The target is a cupin domain from Alphaproteobacteria: MRAADRSAIGSAESGLSEELLSPGLTGGFEMIRSVFAPGAESEGLRPARESEHGGVVISGTLILTIGARRFELGTGDSFQFAGQPYAWKNPGEIPTEVIWIVAPPVY

The starting nanobody, numbered sequentially along its chain, is: QVQLVESGGGLVQAGGSLRLSCAASGRTFSIRATGWFRQAPGKEREFVAAINVFLGAKYYADSVKGRFTISRDNAKNTVYLQMNSLKPEDTAVYYCAASRRLRTRFRVGDIDYWGQGTQVTVSS

A model of the two together, with the target as the first chain:
């Protein structure tokens, strides 16, 4: 695959890119590499689902709102939650990279 | 076994707006990305826009950036394409498309499910 073909799709313009790291499509959980551009934020609260979410901030800073509680997560910090609406924001000036896990993989 | 049903196409004057809808049914838990392709007469089907379902990453073809906005209503399993500032060159059949994988690239060969298409005609 050529690099020029990749640029025609345009991922950086959305402020978020997502890459499936899980090798298969049928596992009980999925691992996702999420990269949040500086200043990127979710479009409001994402709805509650019965899935459990967990992850770790690889670099940068992520504000994660879970239900009514706000957490500011830095490099190396981890999170885990289930059954609650949530929102995210990269408040910083550099990209934030997170390894994010969801089980079961129903978003 | 996923069914995609498009709606919202029609005739509009240049500079106008339309909103396309794509409702998904069946085994929708397997869908990881939903988007739109379009095909003008005599041309190949081309990517327009897509949204990943996990955190909502959005992707646009360069020709529609700033004019088209993709969004998703998770409760209804429905994806929308808001098309503003329409041009005659946007005239095409628009197809809803879905993939079982989170994507950073949306090519025809990567699509697992296709809708039947809806006609959009932009008059000058």
């Amino acid at each position: 695959m050529r690099a020029a073909d990749r640029s025609a799709i345009g991922s950086a313009e959305s402020g978020l890119s997502e890459e499936l790291l899980s090798p298969g499509l049928t596992g009980g959980f999925e691992m996702i590499r999420s990269v949040f551009a500086p200043g990127a934020e979710s479009e409001g609260l994402r709805p509650a689902r019965e899935s459990e979410h967990g992850g770790v901030v690889i670099s940068g800073t992520l504000i994660l709102t879970i239900g009514a509680r706000r957490f500011e997560l830095g490099t190396g910090d981890s999170f885990q939650f289930a059954g609650q609406p949530y929102a995210w924001k990269n408040p910083g000036e550099i990209p934030t990279e997170v390894i994010w896990i969801v089980a079961p993989p129903v978003y | 076994q996923v069914q995609l049903v498009e709606s919202g196409g029609g005739l509009v004057q240049a500079g106008g707006s339309l909103r396309l809808s794509c409702a998904a049914s069946g085994r929708t838990f397997s869908i990881r990305a939903t988007g739109w392709f379009r095909q003008a007469p005599g041309k190949e089907r081309e990517f327009v826009a897509a949204i990943n379902v996990f955190l909502g990453a959005k992707y646009y073809a360069d020709s529609v950036k700033g004019r088209f906005t993709i969004s998703r209503d998770n409760a209804k399993n429905t994806v929308y394409l808001q098309m503003n500032s329409l041009k005659p060159e946007d005239t095409a059949v628009y197809y809803c498309a879905a993939s079982r994988r989170l994507r950073t690239r949306f090519r025809v060969g990567d699509i697992d499910y296709w809708g039947q298409g809806t006609q959009v005609t932009v008059s000058s």

Every structure and every effect on binding described here is a computed prediction, presumably a reasonable guess but never a measurement.

Problem: What does G56→T, in the binder's CDR2, do to the starting design?

Solution: It is predicted to be harmful. Threonine restricts a backbone that glycine leaves flexible, but neither version has a reliable placement on the target, so no contact explains the loss.

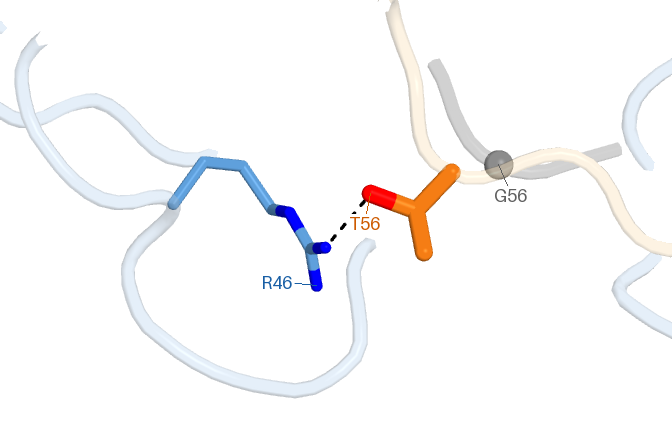
G56→T near target R46, with the old side chain gray, the new one orange and target residues blue. These views use one predicted model apiece and draw its polar contacts as dashes; the text counts only contacts that most of the models share.

Problem: How does R32→H in CDR1 fare?

Solution: The change is predicted to be harmless, though no gain. Histidine is shorter than arginine and mostly uncharged, and the binding position stays uncertain with either.

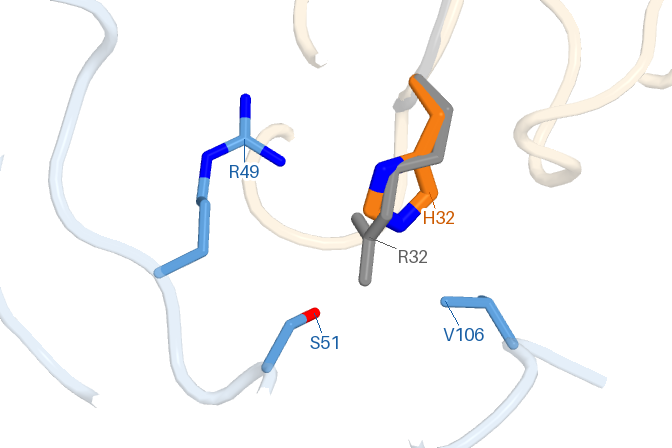
R32→H near target R49, S51 and V106, with the old binder laid onto the new pose.

Problem: What about R105→T in CDR3?

Solution: The predicted effect is neutral. Trading a long, positive side chain for a small polar one leaves the binder without a settled site.

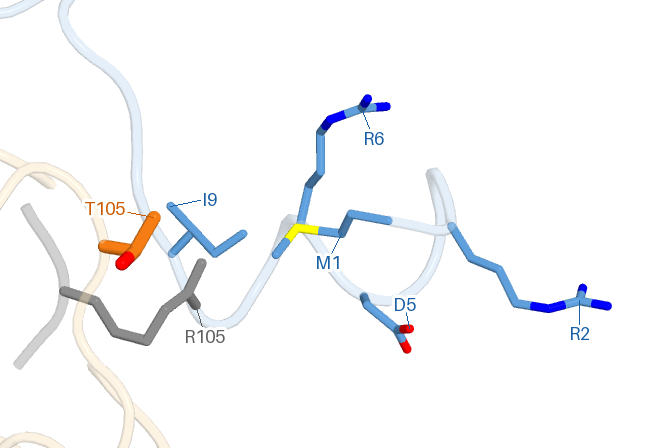
R105→T with target M1, R2, D5, R6 and I9.

Problem: What happens when K58→G removes a CDR2 side chain?

Solution: This is predicted to be harmful. Lost charge or a looser loop could be responsible, but the modelled complex is too uncertain to tell.

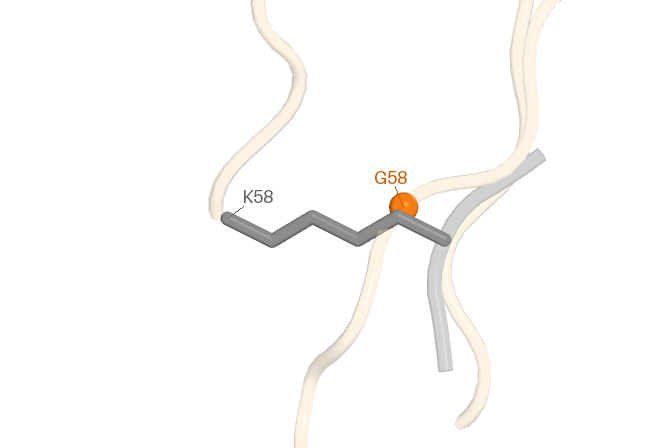
K58→G, with the old binder laid onto the new pose and no target residue near enough to draw.

Problem: What follows from Y59→F in CDR2?

Solution: Harm is predicted, although only a hydroxyl is removed. There are no trustworthy contacts to explain why, and the starting sequence remains the working design.

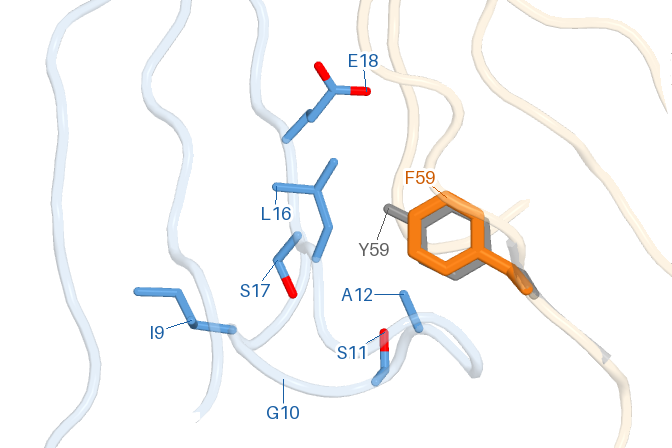
Y59→F with target I9 to A12 and L16 to E18.

Problem: How does the design respond to S30→R in CDR1?

Solution: The change is predicted to be helpful. The previously unsettled binder takes up a defined position, with R30 hydrogen bonding to the backbone of target L25. Arginine's reach may supply an anchor that serine cannot. This mutant becomes the working design.

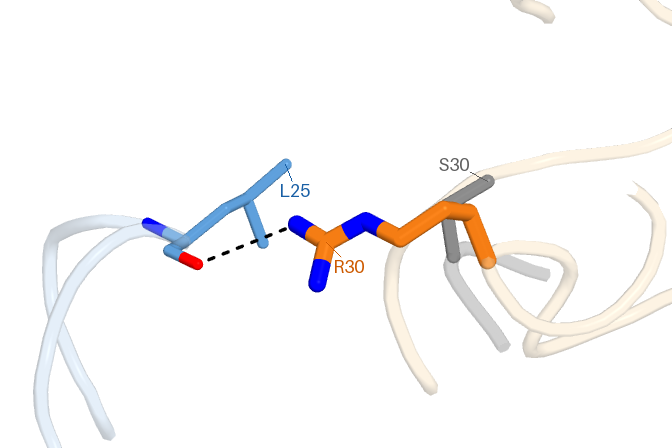
S30→R beside target L25.

Problem: What does N52→S do in CDR2?

Solution: It is predicted to be helpful and is kept. N52 rests against target E18 and bonds to its backbone; S52 hydrogen bonds to the glutamate itself, and the binder shifts. Binder F29 gains target V106 and binder R30 engages target T26, while binder R32 loses its bonds to target P105 and Y107, and binder F47 leaves target I9. The smaller side chain may allow a better overall seating.

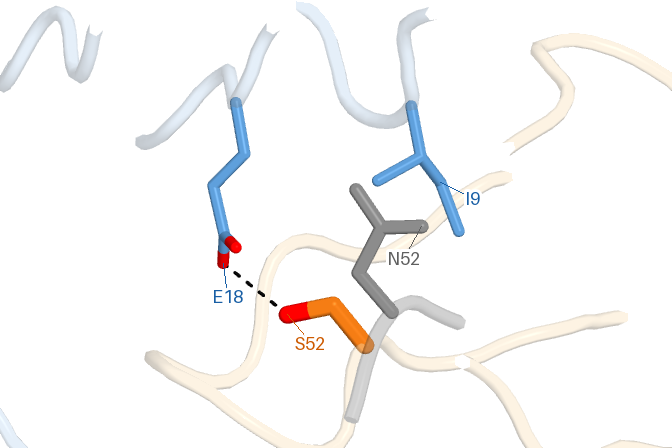
N52→S with target I9 and E18.

Problem: What if R32→Y puts an aromatic ring into CDR1?

Solution: This is predicted to be very harmful. R32 forms a salt bridge with target E30, bonds to the backbone of target L25 and lies against target Y107. With tyrosine, the binder no longer docks convincingly, which suggests that the charge pair helps hold it in place.

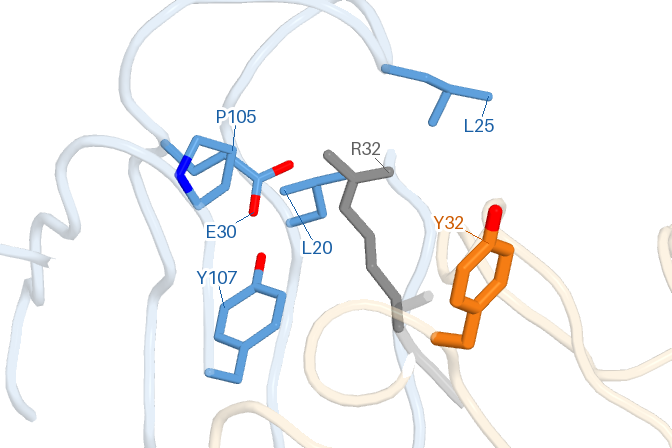
R32→Y laid onto the earlier design's pose, near target L25, E30 and Y107.

Problem: How does V53→M in CDR2 compare?

Solution: The prediction is that it helps, and it joins the working design. Both residues touch target Y107 and bond through their backbone to target R46, so the benefit may be indirect. Binder R30 now meets target P105, and framework R72 bonds to the backbone of target Y107, despite approaching the like charge of R46. Binder R32 and L55 give up some packing.

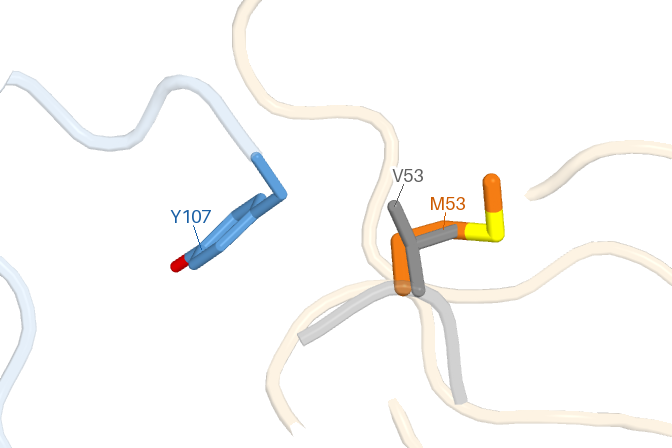
V53→M beside target Y107.

Problem: What comes of T34→M + L102→I, in CDR1 and CDR3?

Solution: Together they are predicted to be harmless, but bring no advantage and are not kept. Binder position 34 makes no lasting contact either way. L102 lies against target I9, E18 and L20; I102 keeps I9 and L20 and spreads to S7, A8 and E19, losing a backbone bond to S7. The exchange seems roughly even.

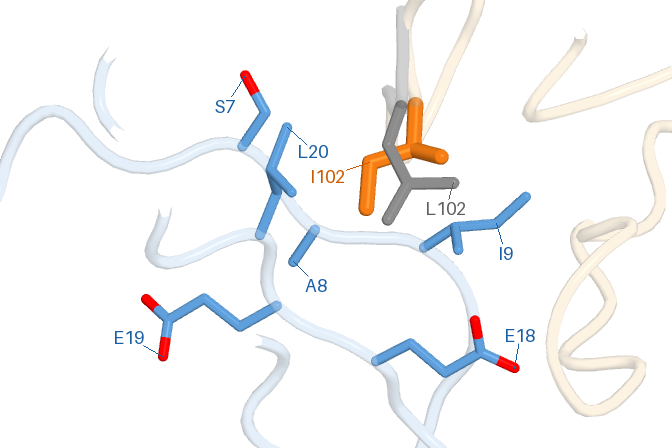
L102→I with target S7 to I9 and E18 to L20.

Problem: What is the effect of R100→L in CDR3?

Solution: It is predicted to be very harmful. Either residue only grazes target L25, so direct contacts do not explain the drop. Farther away, binder F29 and R30 lose contacts with target P105, and R30 loses its bond to target T26. Perhaps R100 supports the loop arrangement or supplies useful charge.

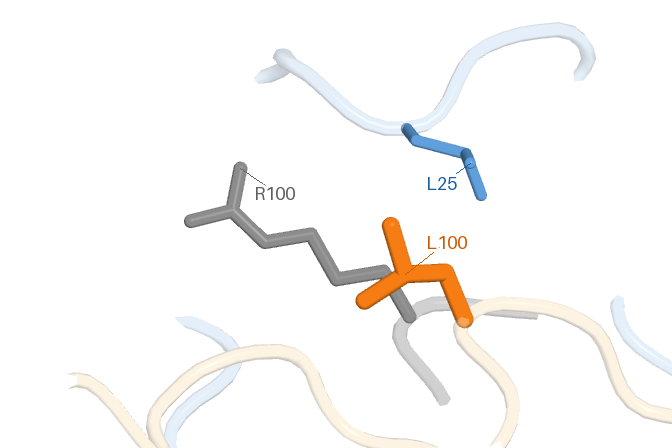
R100→L beside target L25.

Problem: What about Y59→L + L102→I, in CDR2 and CDR3?

Solution: The pair is predicted to be helpful, and both changes carry forward. L59 covers target I9 as tyrosine does, while I102 sits against target S7, A8, I9 and L20. Binder K58 and R103 gain backbone bonds to target S14 and A8 respectively, and binder F106 reaches I9, though binder R30 loses a backbone bond to target P105. Aliphatic side chains may fit more closely around I9, but neither change is tested alone.

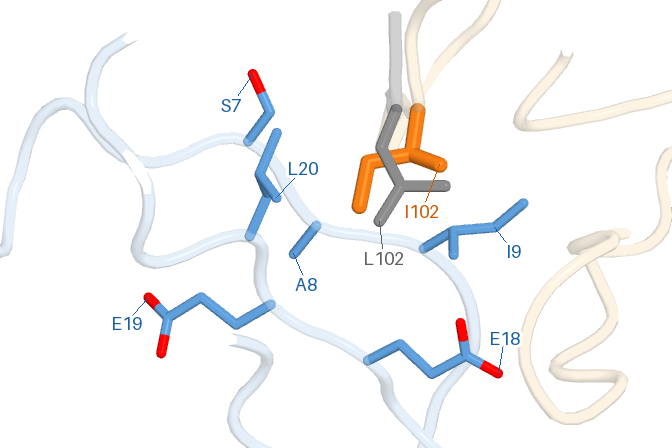
L102→I among target S7, A8, I9 and L20.

Problem: How does R32→Y in CDR1 behave in this working design?

Solution: It is predicted to be harmful. Y32 bonds to target E18 and touches target I32 and Y107, but gives up arginine's links to target L25 and E30. Binder R30 takes over the salt bridge and loses its bond to target T26. One arginine apparently cannot do both jobs.

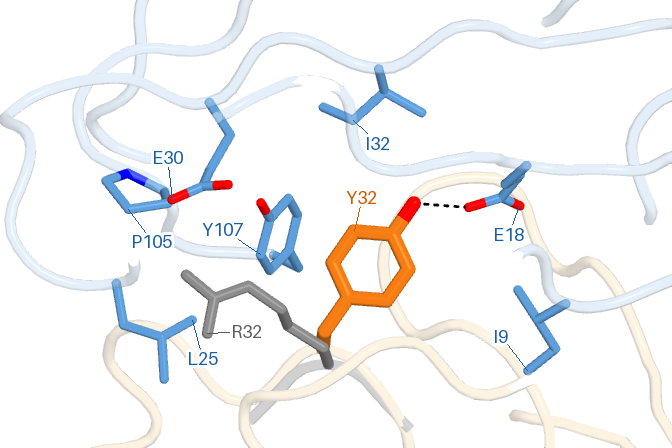
R32→Y with target E18, L25, E30, I32 and Y107.

Problem: What does G56→T in CDR2 do in this setting?

Solution: The expected effect is harmful. The backbone of G56 bonds to target E18, whereas T56 merely brushes that residue and its surroundings. The backbone bonds from binder K58 and R103 also disappear. A branched side chain probably disturbs a turn that suits glycine.

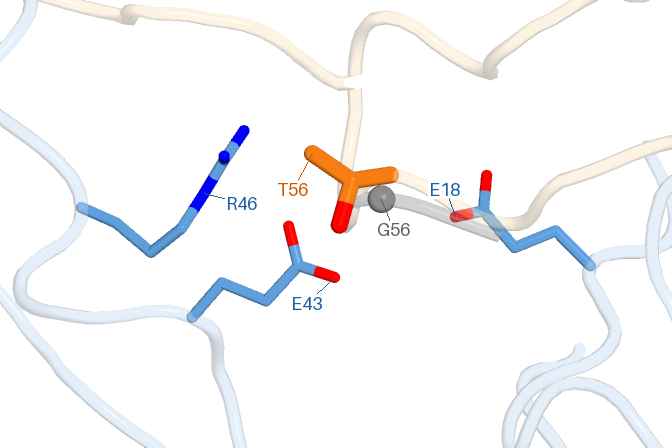
G56→T with target E18, E43 and R46.

Problem: And how does R32→H in CDR1 fare here?

Solution: This time it is predicted to be harmful. H32 hydrogen bonds to target E30 but loses target L25, and binder R30 again leaves its bond with target T26 to pair with E30. The same change is neutral in the starting design, presumably because R32 matters only once the binder occupies this site.

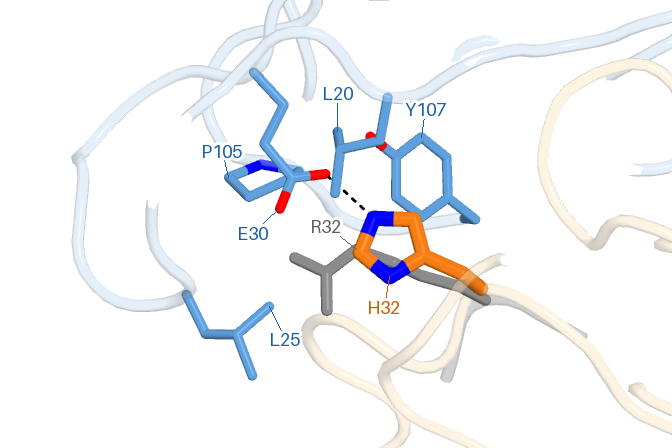
R32→H with target L25, E30 and Y107.

Problem: What happens when F29→V shrinks a CDR1 side chain?

Solution: The change is predicted to be harmless, with no gain, so F29 stays. Phenylalanine spans target P105 and V106, while valine covers only V106. Added contacts from binder R30 and R32 may offset this and the losses at binder K58 and F106.

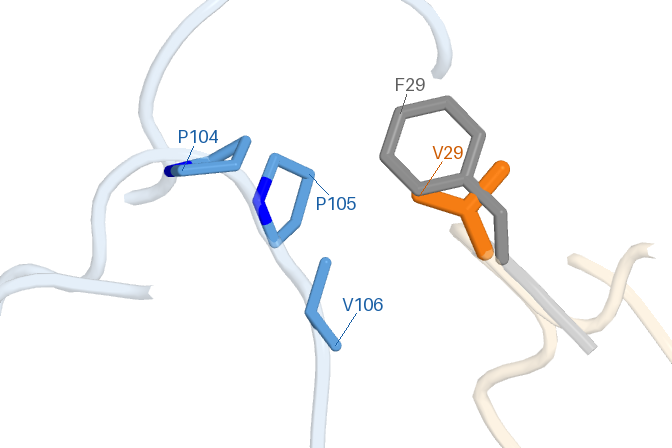
F29→V with target P104, P105 and V106.

Problem: What does I31→V do in CDR1?

Solution: It is predicted to make no real difference and is not adopted. Both side chains only skim target Y107, so the missing carbon probably has little to do at the interface.

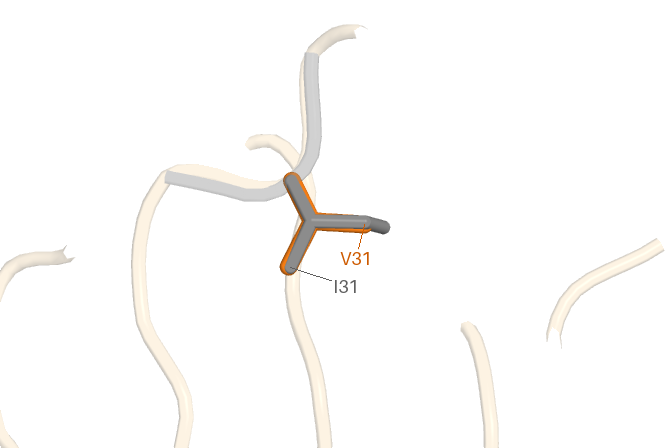
I31→V, with no target residue near enough to draw.

The best design overall carries S30→R + N52→S + V53→M + Y59→L + L102→I. It is predicted to be far better than the start, with a confidently modelled interface: QVQLVESGGGLVQAGGSLRLSCAASGRTFRIRATGWFRQAPGKEREFVAAISMFLGAKLYADSVKGRFTISRDNAKNTVYLQMNSLKPEDTAVYYCAASRRIRTRFRVGDIDYWGQGTQVTVSS

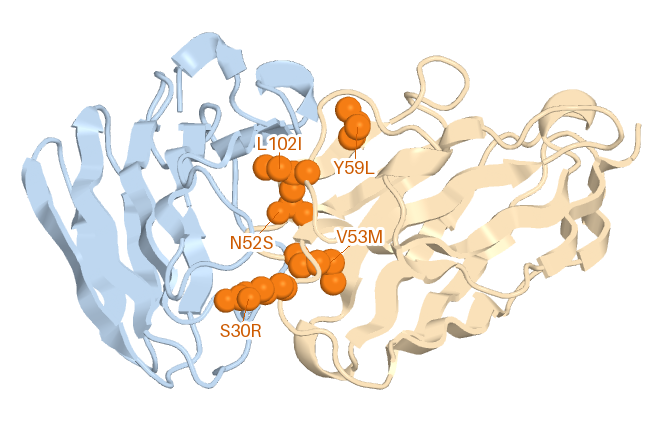
The whole final complex, with the target pale blue, the binder pale orange and the side chains that differ from the start as orange spheres.

What, then, does this target want? In CDR1, the predictions favor two arginines: R30 for the backbone of target T26 and G27, and R32 for target L25 and the charge of E30. Binder position 29 accepts phenylalanine or valine against target V106.

In CDR2, they favor a small polar S52 and an unbranched G56 beside target E18, with methionine at 53 against target Y107. Binder F54 and L55 cover a hydrophobic surface that includes target I32, F36, Y86 and W100, and binder K58 and K65 pair with target E43 and E13, although no mutant tests these four in this pose. Hydrophobic binder residues L59, I102 and F106 gather around target I9, while the CDR3 backbone at R103 and T104 bonds to target A8.

The predictions argue against tyrosine or histidine at binder position 32, threonine at 56 and leucine at 100, where an arginine that hardly meets the target still appears important.